Scientist: The starting design is a 72-residue minibinder against ribosomal protein S8 from Histionidae.

Target: MTQIQSIQSLMSNIKQGQKNNLLSVDIIYSKLNFDILNVLYEEGYIRDFEKKTNKKNQDIINVRLKYYNNTSAIKNIQRVINQHISLKLLNQIDLGLVTYILSTSKGIFSGKEAKRLNLGGTVLLIIW

Starting design: SFAEEEEREYEAARKDFEKTVDEVLAKSGYSPKLIQAVKDFLMAVMAALLNGESEKVAGTFEEARRVYREEQ

Predicted starting complex, target first:
């Protein structure tokens, strides 16, 4: 499974789960997906996540979805297609509107955490 | 078609983001003029990130900066 396919599967499962008010969704395990979910957990977008093995002996991540007063914690999650946009410009939308997730030399971080650590990287996802 | 579905998903995401932007800026305390300038910038960045339309980013950024300085 490519990185793009892995991210797309994660986005699709979360969006569908939140739209249908599910308590949890299962994501195919990858290190990338696990690290992305950790950022979502730390930023307060999901209740919890846990690596498991399903009945077919396949590694999955069970993601417990988060809601506030019948609204989803994740309103939208989108893959970024223009990876050439400046992180400096992205930091200008720092009004608490969005979280962006970066791939850096030190791993996967939110834009906020990457800025605090003075890390640059490639933007993978944007969440609001 | 696949292309039509992606365009519909982009438009839905853009509209949802716009609603979020409107909600946040309404609580900002900014003037209506500054609200519009900041919104134009944020929507331009969204178009660049999700649809590759980067042409308005620089102009809307400079206008938002200009209006912000004018009101300080």
């Amino acid at each position: 499974m490519t990185q793009i396919q892995s991210i797309q599967s994660l986005m699709s499962n979360i969006k569908q789960g939140q739209k249908n008010n599910l308590l949890s969704v299962d994501i195919i395990y990858s290190k990338l997906n696990f690290d992305i979910l950790n950022v979502l957990y730390e930023e307060g977008y999901i209740r919890d996540f846990e690596k498991k093995t399903n009945k077919k002996n396949q590694d999955i991540i069970n993601v417990r979805l988060k809601y506030y007063n019948n609204t989803s914690a994740i309103k939208n999650i989108q893959r970024v297609i223009n990876q050439h946009i400046s992180l400096k410009l992205l930091n200008q939308i720092d009004l608490g509107l969005v979280t962006y997730i970066l791939s850096t030399s030190k791993g996967i971080f939110s834009g906020k955490e990457a800025k605090r650590l003075n890390l640059g990287g490639t933007v993978l996802l944007i969440i609001w | 078609s696949f292309a039509e579905e992606e365009e519909r998903e982009y438009e839905a995401a853009r509209k949802d983001f716009e609603k979020t932007v409107d909600e946040v800026l309404a609580k900002s305390g900014y003037s209506p003029k500054l609200i519009q300038a900041v919104k134009d910038f944020l929507m331009a960045v969204m178009a660049a990130l999700l649809n590759g339309e980067s042409e308005k980013v620089a102009g809307t950024f400079e206008e938002a900066r200009r209006v912000y300085r004018e009101e300080q």

How does it sit on the target?

Colleague: Its first helix lays Phe17, Thr20 and Val24 across the target's Leu97, Val98 and Trp128. The second brings Phe41, Leu42, Met46 and Leu49 against a largely hydrophobic surface that includes target Ile85, Leu89, Ile93 and Ile126. From the third, Phe61 meets target Leu89 and Gln92. All the structures and outcomes here are computed predictions, untested by experiment.

Scientist: What happens on changing the binder's valine 38 to aspartate and leucine 42 to phenylalanine?

Colleague: Predicted affinity is lower, so the starting design stays. Both sit in the second helix. Position 38 makes no lasting target contact either way, while position 42 trades target Ile93 for Leu95 and Leu97. The binder shifts, and its Leu49 loses a backbone hydrogen bond to target Ile81. Either the added charge or the added bulk could be responsible.

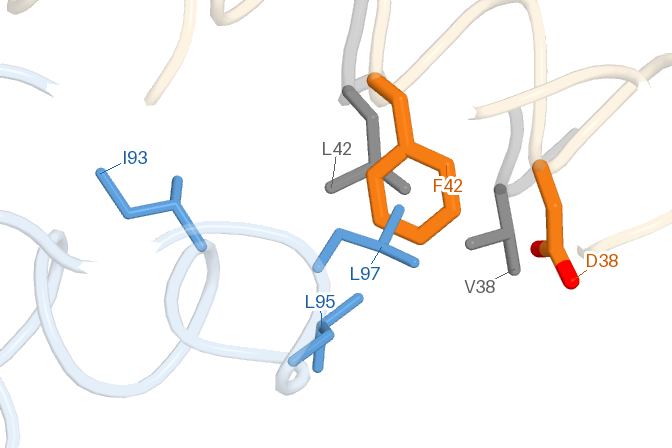
Leucine 42 to phenylalanine and valine 38 to aspartate, with old side chains gray, new ones orange, and target Ile93, Leu95 and Leu97 blue. Dashes in these pictures mark polar contacts in a single prediction; a bond that most other predictions lack is treated as absent in the text.

Scientist: And phenylalanine 41 to tyrosine, in the same helix?

Colleague: That is a large predicted gain, and it becomes the best design so far. Phenylalanine rests against target Leu89, Gln92 and Ile93. Tyrosine instead lies on target Leu95 and hydrogen bonds to the backbone of Gln92 and Asp94. The binder resettles, bringing its Glu9 into a hydrogen bond with target Gln78 and a salt bridge with Arg79, though some contacts elsewhere go. The added hydroxyl probably anchors the ring to backbone groups available where a target helix ends.

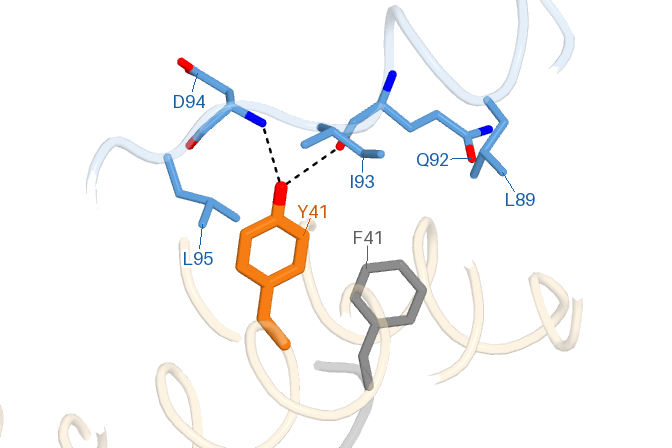
Phenylalanine 41 to tyrosine, with target Leu89, Gln92, Ile93, Asp94 and Leu95.

Scientist: Building on that, what about leucine 50 to asparagine?

Colleague: It is predicted to weaken binding greatly, so leucine stays. Near the end of the second helix, leucine presses against target Ile126, which asparagine only grazes. Binder Glu9 and Tyr10 also lose contact with target Gln78. A polar amide seems a poor partner for this hydrophobic spot.

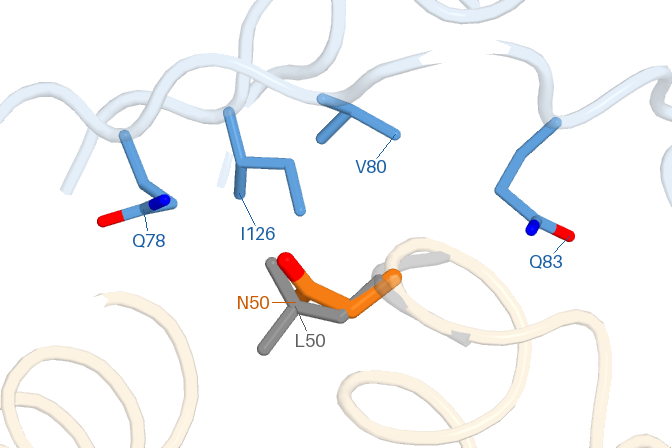
Leucine 50 to asparagine, with target Gln78, Val80, Gln83 and Ile126.

Scientist: How does phenylalanine 2 to tyrosine fare?

Colleague: Predicted affinity is about the same, and the replacement is not kept. At the start of the first helix, neither ring stays in contact with the target, so the hydroxyl presumably has no partner there.

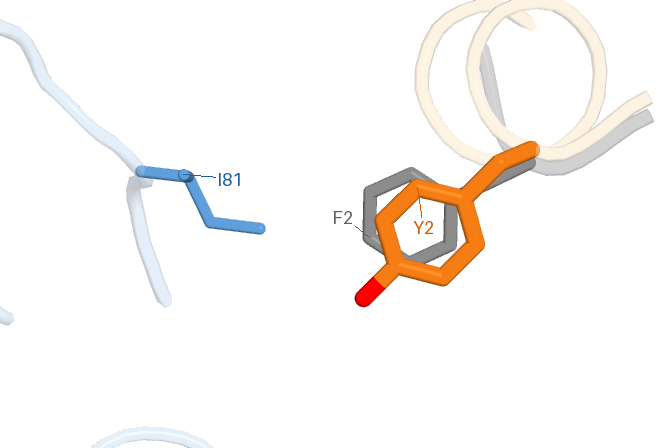
Phenylalanine 2 to tyrosine, with target Ile81.

Scientist: What about leucine 49 to tyrosine, in the second helix?

Colleague: That variant is far inferior by the score and is set aside. Leucine nestles among target Ile85, Tyr100 and Ile126. Tyrosine reaches additional target residues, including Val80, Leu90 and Val123, but the binder moves and its Glu9 loses the links to target Gln78 and Arg79. The larger ring may fit only at the expense of the wider interface.

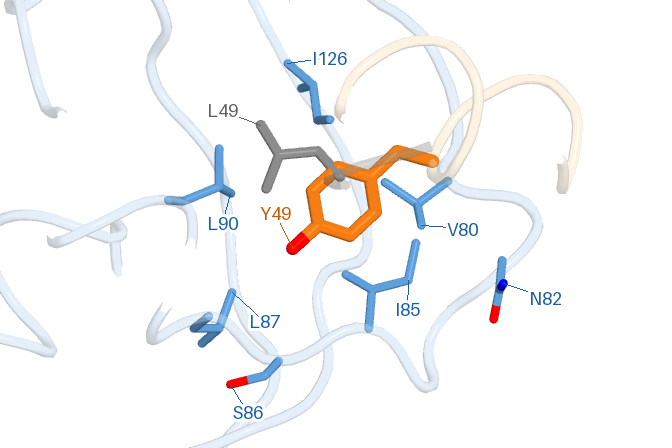
Leucine 49 to tyrosine, with target residues including Val80, Ile85, Leu90 and Ile126.

Scientist: And phenylalanine 17 to valine?

Colleague: A large predicted loss, so phenylalanine remains. Its ring extends from the first helix to target Leu97 and Trp128. With valine, the binder cannot be placed reliably, leaving no new contacts to interpret. A short, branched side chain plausibly cannot span that patch.

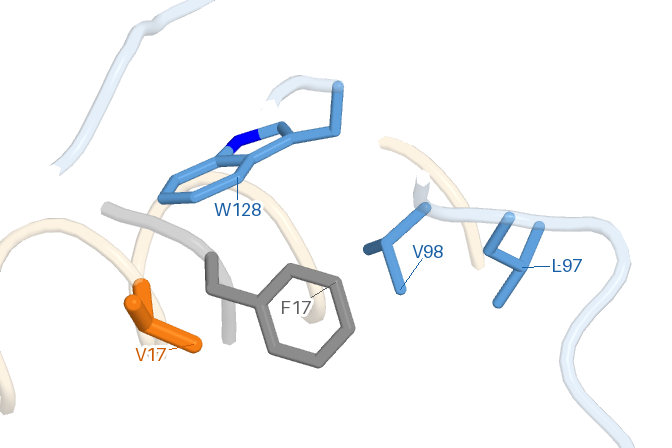
Phenylalanine 17 to valine, with target Leu97, Val98 and Trp128.

Scientist: What does glutamate 6 to leucine do?

Colleague: It is computed to be favorable and joins Tyr41 in the best design so far. Early in the first helix, glutamate hardly meets target Ile81, whereas leucine settles against it. Covering that nonpolar loop residue with another nonpolar side chain likely explains the gain.

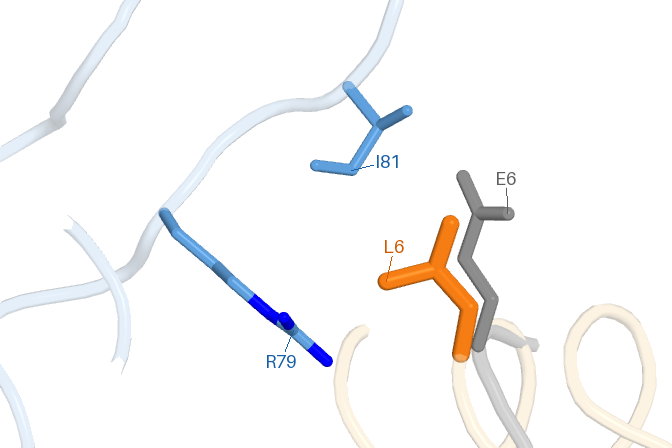
Glutamate 6 to leucine, with target Arg79 and Ile81.

Scientist: Further along that helix, aspartate 16 to alanine?

Colleague: It is computed to be neutral and is not adopted. Aspartate hydrogen bonds to target Asn76 and Trp128, while alanine only brushes them. Those bonds may do little more than repay the cost of taking the polar groups out of water.

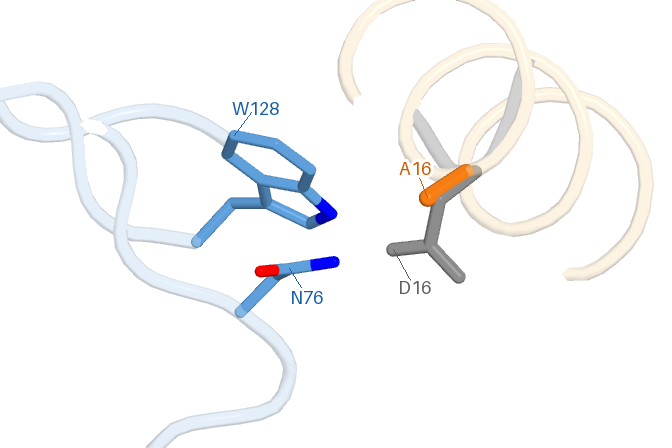
Aspartate 16 to alanine, with target Asn76 and Trp128.

Scientist: How about asparagine 51 to aspartate?

Colleague: Predicted affinity hardly moves, so asparagine stays. At the end of the second helix, either residue just skims target Gln83, apparently too lightly for the charge to matter.

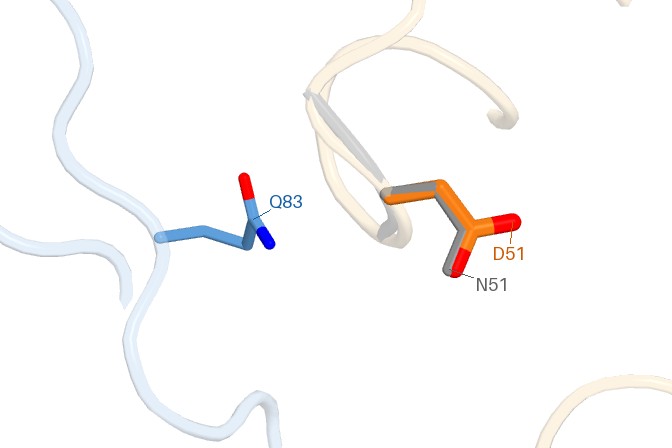
Asparagine 51 to aspartate, with target Gln83.

Scientist: Back at position 6, what about leucine 6 to aspartate?

Colleague: That is computed to be unfavorable, and leucine is retained. Aspartate forms a salt bridge with target Arg79 but gives up the packing against Ile81. Together with the glutamate comparison, this suggests that hydrophobic contact is worth more here than a negative charge, even a paired one.

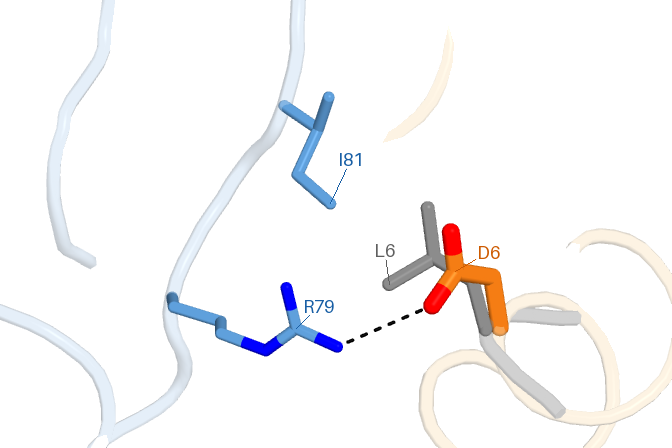
Leucine 6 to aspartate, with target Arg79 and Ile81.

Scientist: And methionine 46 to leucine, in the second helix?

Colleague: The two are level by the score, so methionine stays. It touches target Ile126 and Trp128, while leucine keeps only Ile126, and binder Phe17 picks up target Val98. A somewhat shorter hydrophobic side chain appears sufficient.

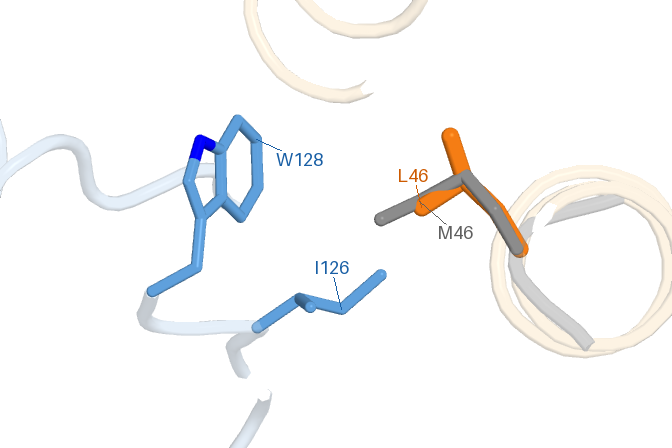
Methionine 46 to leucine, with target Ile126 and Trp128.

Scientist: What comes of valine 24 to leucine together with valine 57 to leucine?

Colleague: There is no clear predicted change, and neither is kept. In the first helix, Leu24 rests on target Leu97, which valine scarcely reaches in this design. In the third, Leu57 meets target Leu89 and Gln92 just as valine does. Binder Tyr41 and Val45 lose their packing against target Leu95, so gains and losses may cancel.

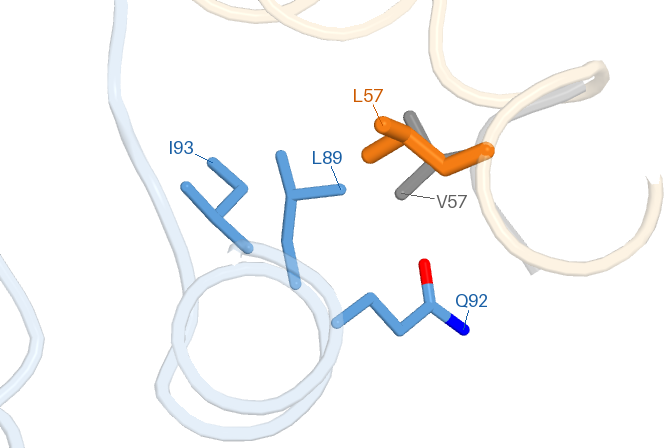
Valine 57 to leucine, with target Leu89, Gln92 and Ile93.

Scientist: And methionine 46 to threonine with alanine 48 to methionine?

Colleague: The pair is predicted to weaken binding and is dropped. Within the second helix, Met48 extends alanine's contact with target Leu89 to Ile85 and Ile93, but Thr46 lets go of target Ile126 and Trp128. Uncovering those residues may outweigh the new packing, though neither replacement is seen alone.

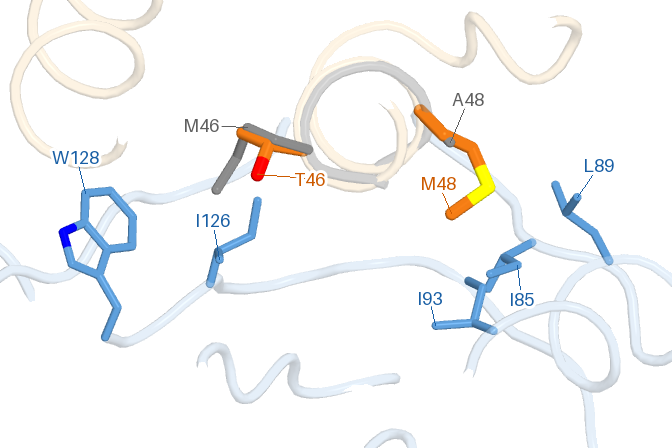
Alanine 48 to methionine and methionine 46 to threonine, with target Ile85, Leu89, Ile93, Ile126 and Trp128.

Scientist: What about leucine 42 to alanine with phenylalanine 61 to lysine?

Colleague: Predicted affinity is higher, and both enter the best design so far. Beforehand, Leu42 only grazes target Leu95 and Leu97, and Phe61 hardly reaches target Asp94. Afterward, Ala42 sits against target Leu95, while Lys61 lies along target Gln92 and hydrogen bonds to its backbone. Alanine may allow a closer fit, and lysine's amine suits a backbone carbonyl, but the credit cannot be divided.

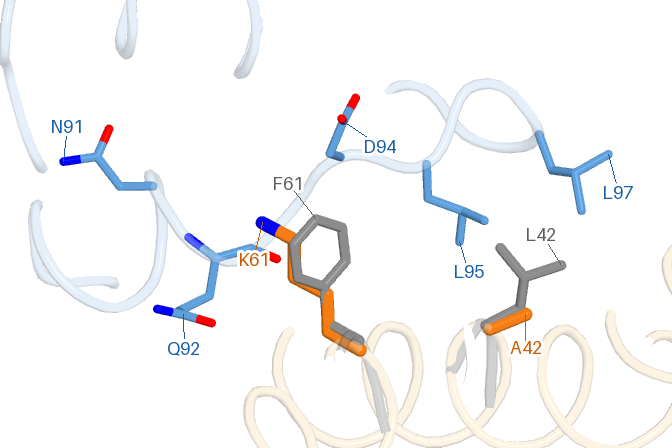
Phenylalanine 61 to lysine and leucine 42 to alanine, with target Asn91, Gln92, Asp94, Leu95 and Leu97.

Scientist: How does alanine 13 to tryptophan do alongside valine 57 to serine?

Colleague: It is computed to be strongly unfavorable, so neither carries forward. Ala13, in the first helix, faces target Gln78, and Val57 covers target Leu89 and Gln92. The variant has no trustworthy placement on the target. Tryptophan might crowd the interface, serine might remove useful packing, or both.

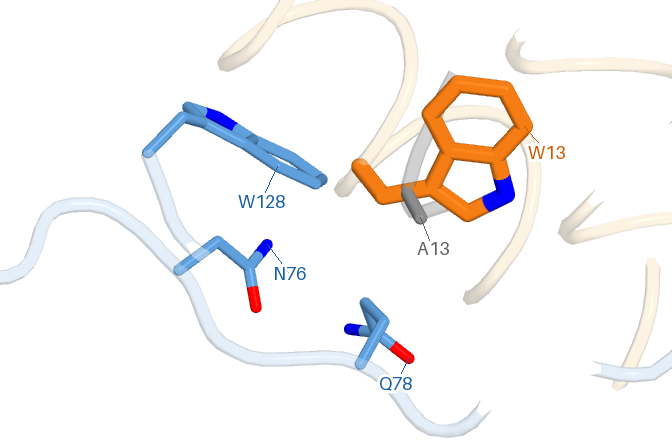
Alanine 13 to tryptophan, with target Asn76, Gln78 and Trp128.

Scientist: And alanine 13 to glycine, alone?

Colleague: Predicted binding is essentially unchanged, and alanine stays. Glycine makes only glancing contact with target Gln78 and Trp128, so the packing of alanine's methyl group against Gln78 seems to contribute little.

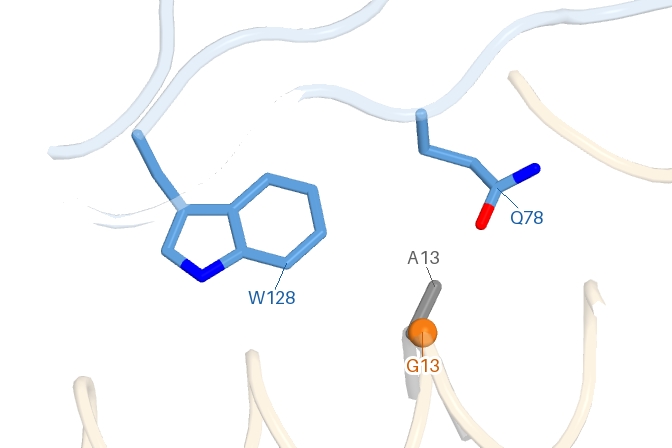
Alanine 13 to glycine, with target Gln78 and Trp128.

Scientist: What does asparagine 51 to aspartate do now that the binder carries Ala42 and Lys61?

Colleague: Again it is computed to be neutral and is left out. Both side chains remain at the fringe of the interface, scarcely meeting target Gln83.

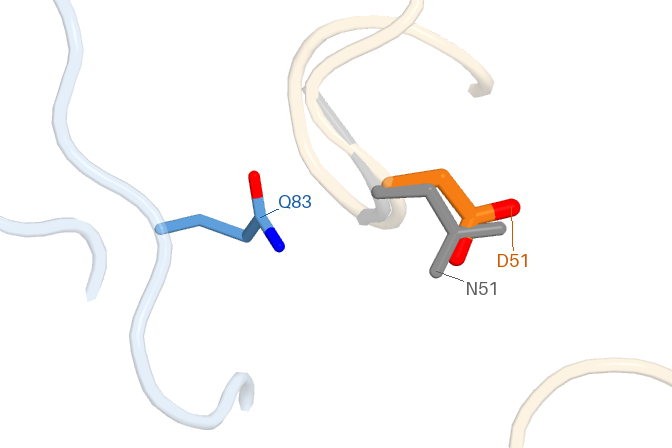
Asparagine 51 to aspartate, beside target Gln83.

Scientist: And valine 24 to arginine with valine 45 to isoleucine?

Colleague: There is neither a predicted gain nor a loss, so both valines stay. Arg24 keeps the contact with target Leu97 and adds a hydrogen bond to its backbone. In the second helix, Ile45 covers target Ile93 and Leu95 as valine does. However, binder Ala42 leaves target Leu95 and binder Lys61 loses its bond to target Gln92, perhaps offsetting the addition.

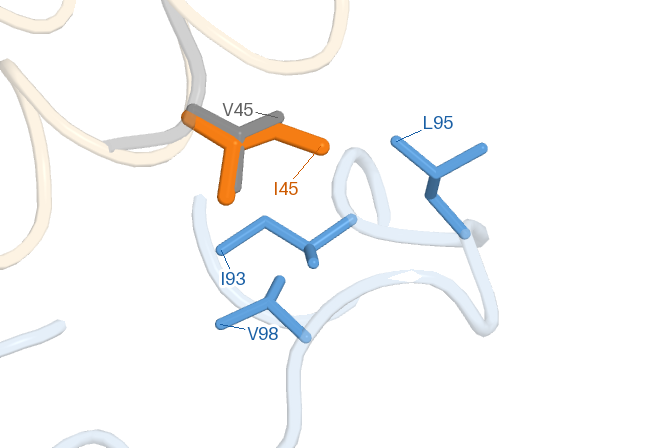
Valine 45 to isoleucine, with target Ile93, Leu95 and Val98.

Scientist: Which design is best overall?

Colleague: The one combining glutamate 6 to leucine, phenylalanine 41 to tyrosine, leucine 42 to alanine and phenylalanine 61 to lysine. It is far superior to the start by the score, and its interface is predicted with confidence.

Its sequence: SFAEELEREYEAARKDFEKTVDEVLAKSGYSPKLIQAVKDYAMAVMAALLNGESEKVAGTKEEARRVYREEQ

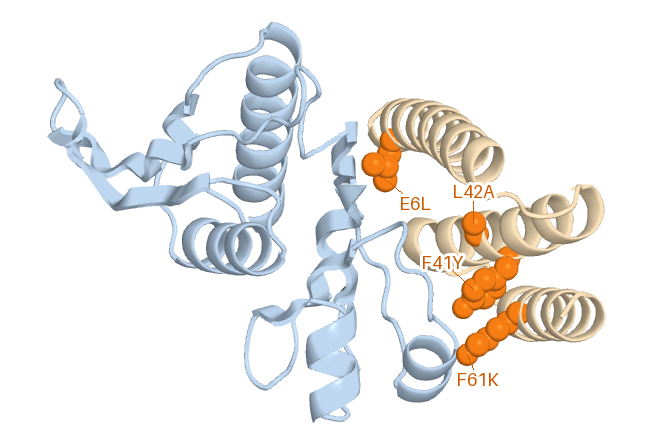
The whole final complex, with the target pale blue, the binder pale orange and the side chains that differ from the start as orange spheres.

Scientist: So what does this target want from a binder?

Colleague: The predictions favor a well-fitted hydrophobic face with hydrogen bonds to the target's backbone. On the binder, that means tyrosine at 41 to reach the backbone of target Gln92 and Asp94, phenylalanine at 17 against target Trp128, leucines at 49 and 50 around target Ile126, and leucine at 6 on target Ile81. Methionine or leucine serves at 46, and alanine at 42 with lysine at 61 is favored as a pair.

They disfavor an acid at binder position 6, valine at 17, a bulky tyrosine at 49 and a polar asparagine at 50. The binder combinations Asp38 with Phe42, Thr46 with Met48, and Trp13 with Ser57 also fare poorly, while positions 2, 16 and 51 tolerate the replacements tried. Extra contacts are not enough in themselves to raise predicted affinity, particularly when existing ones are lost in exchange.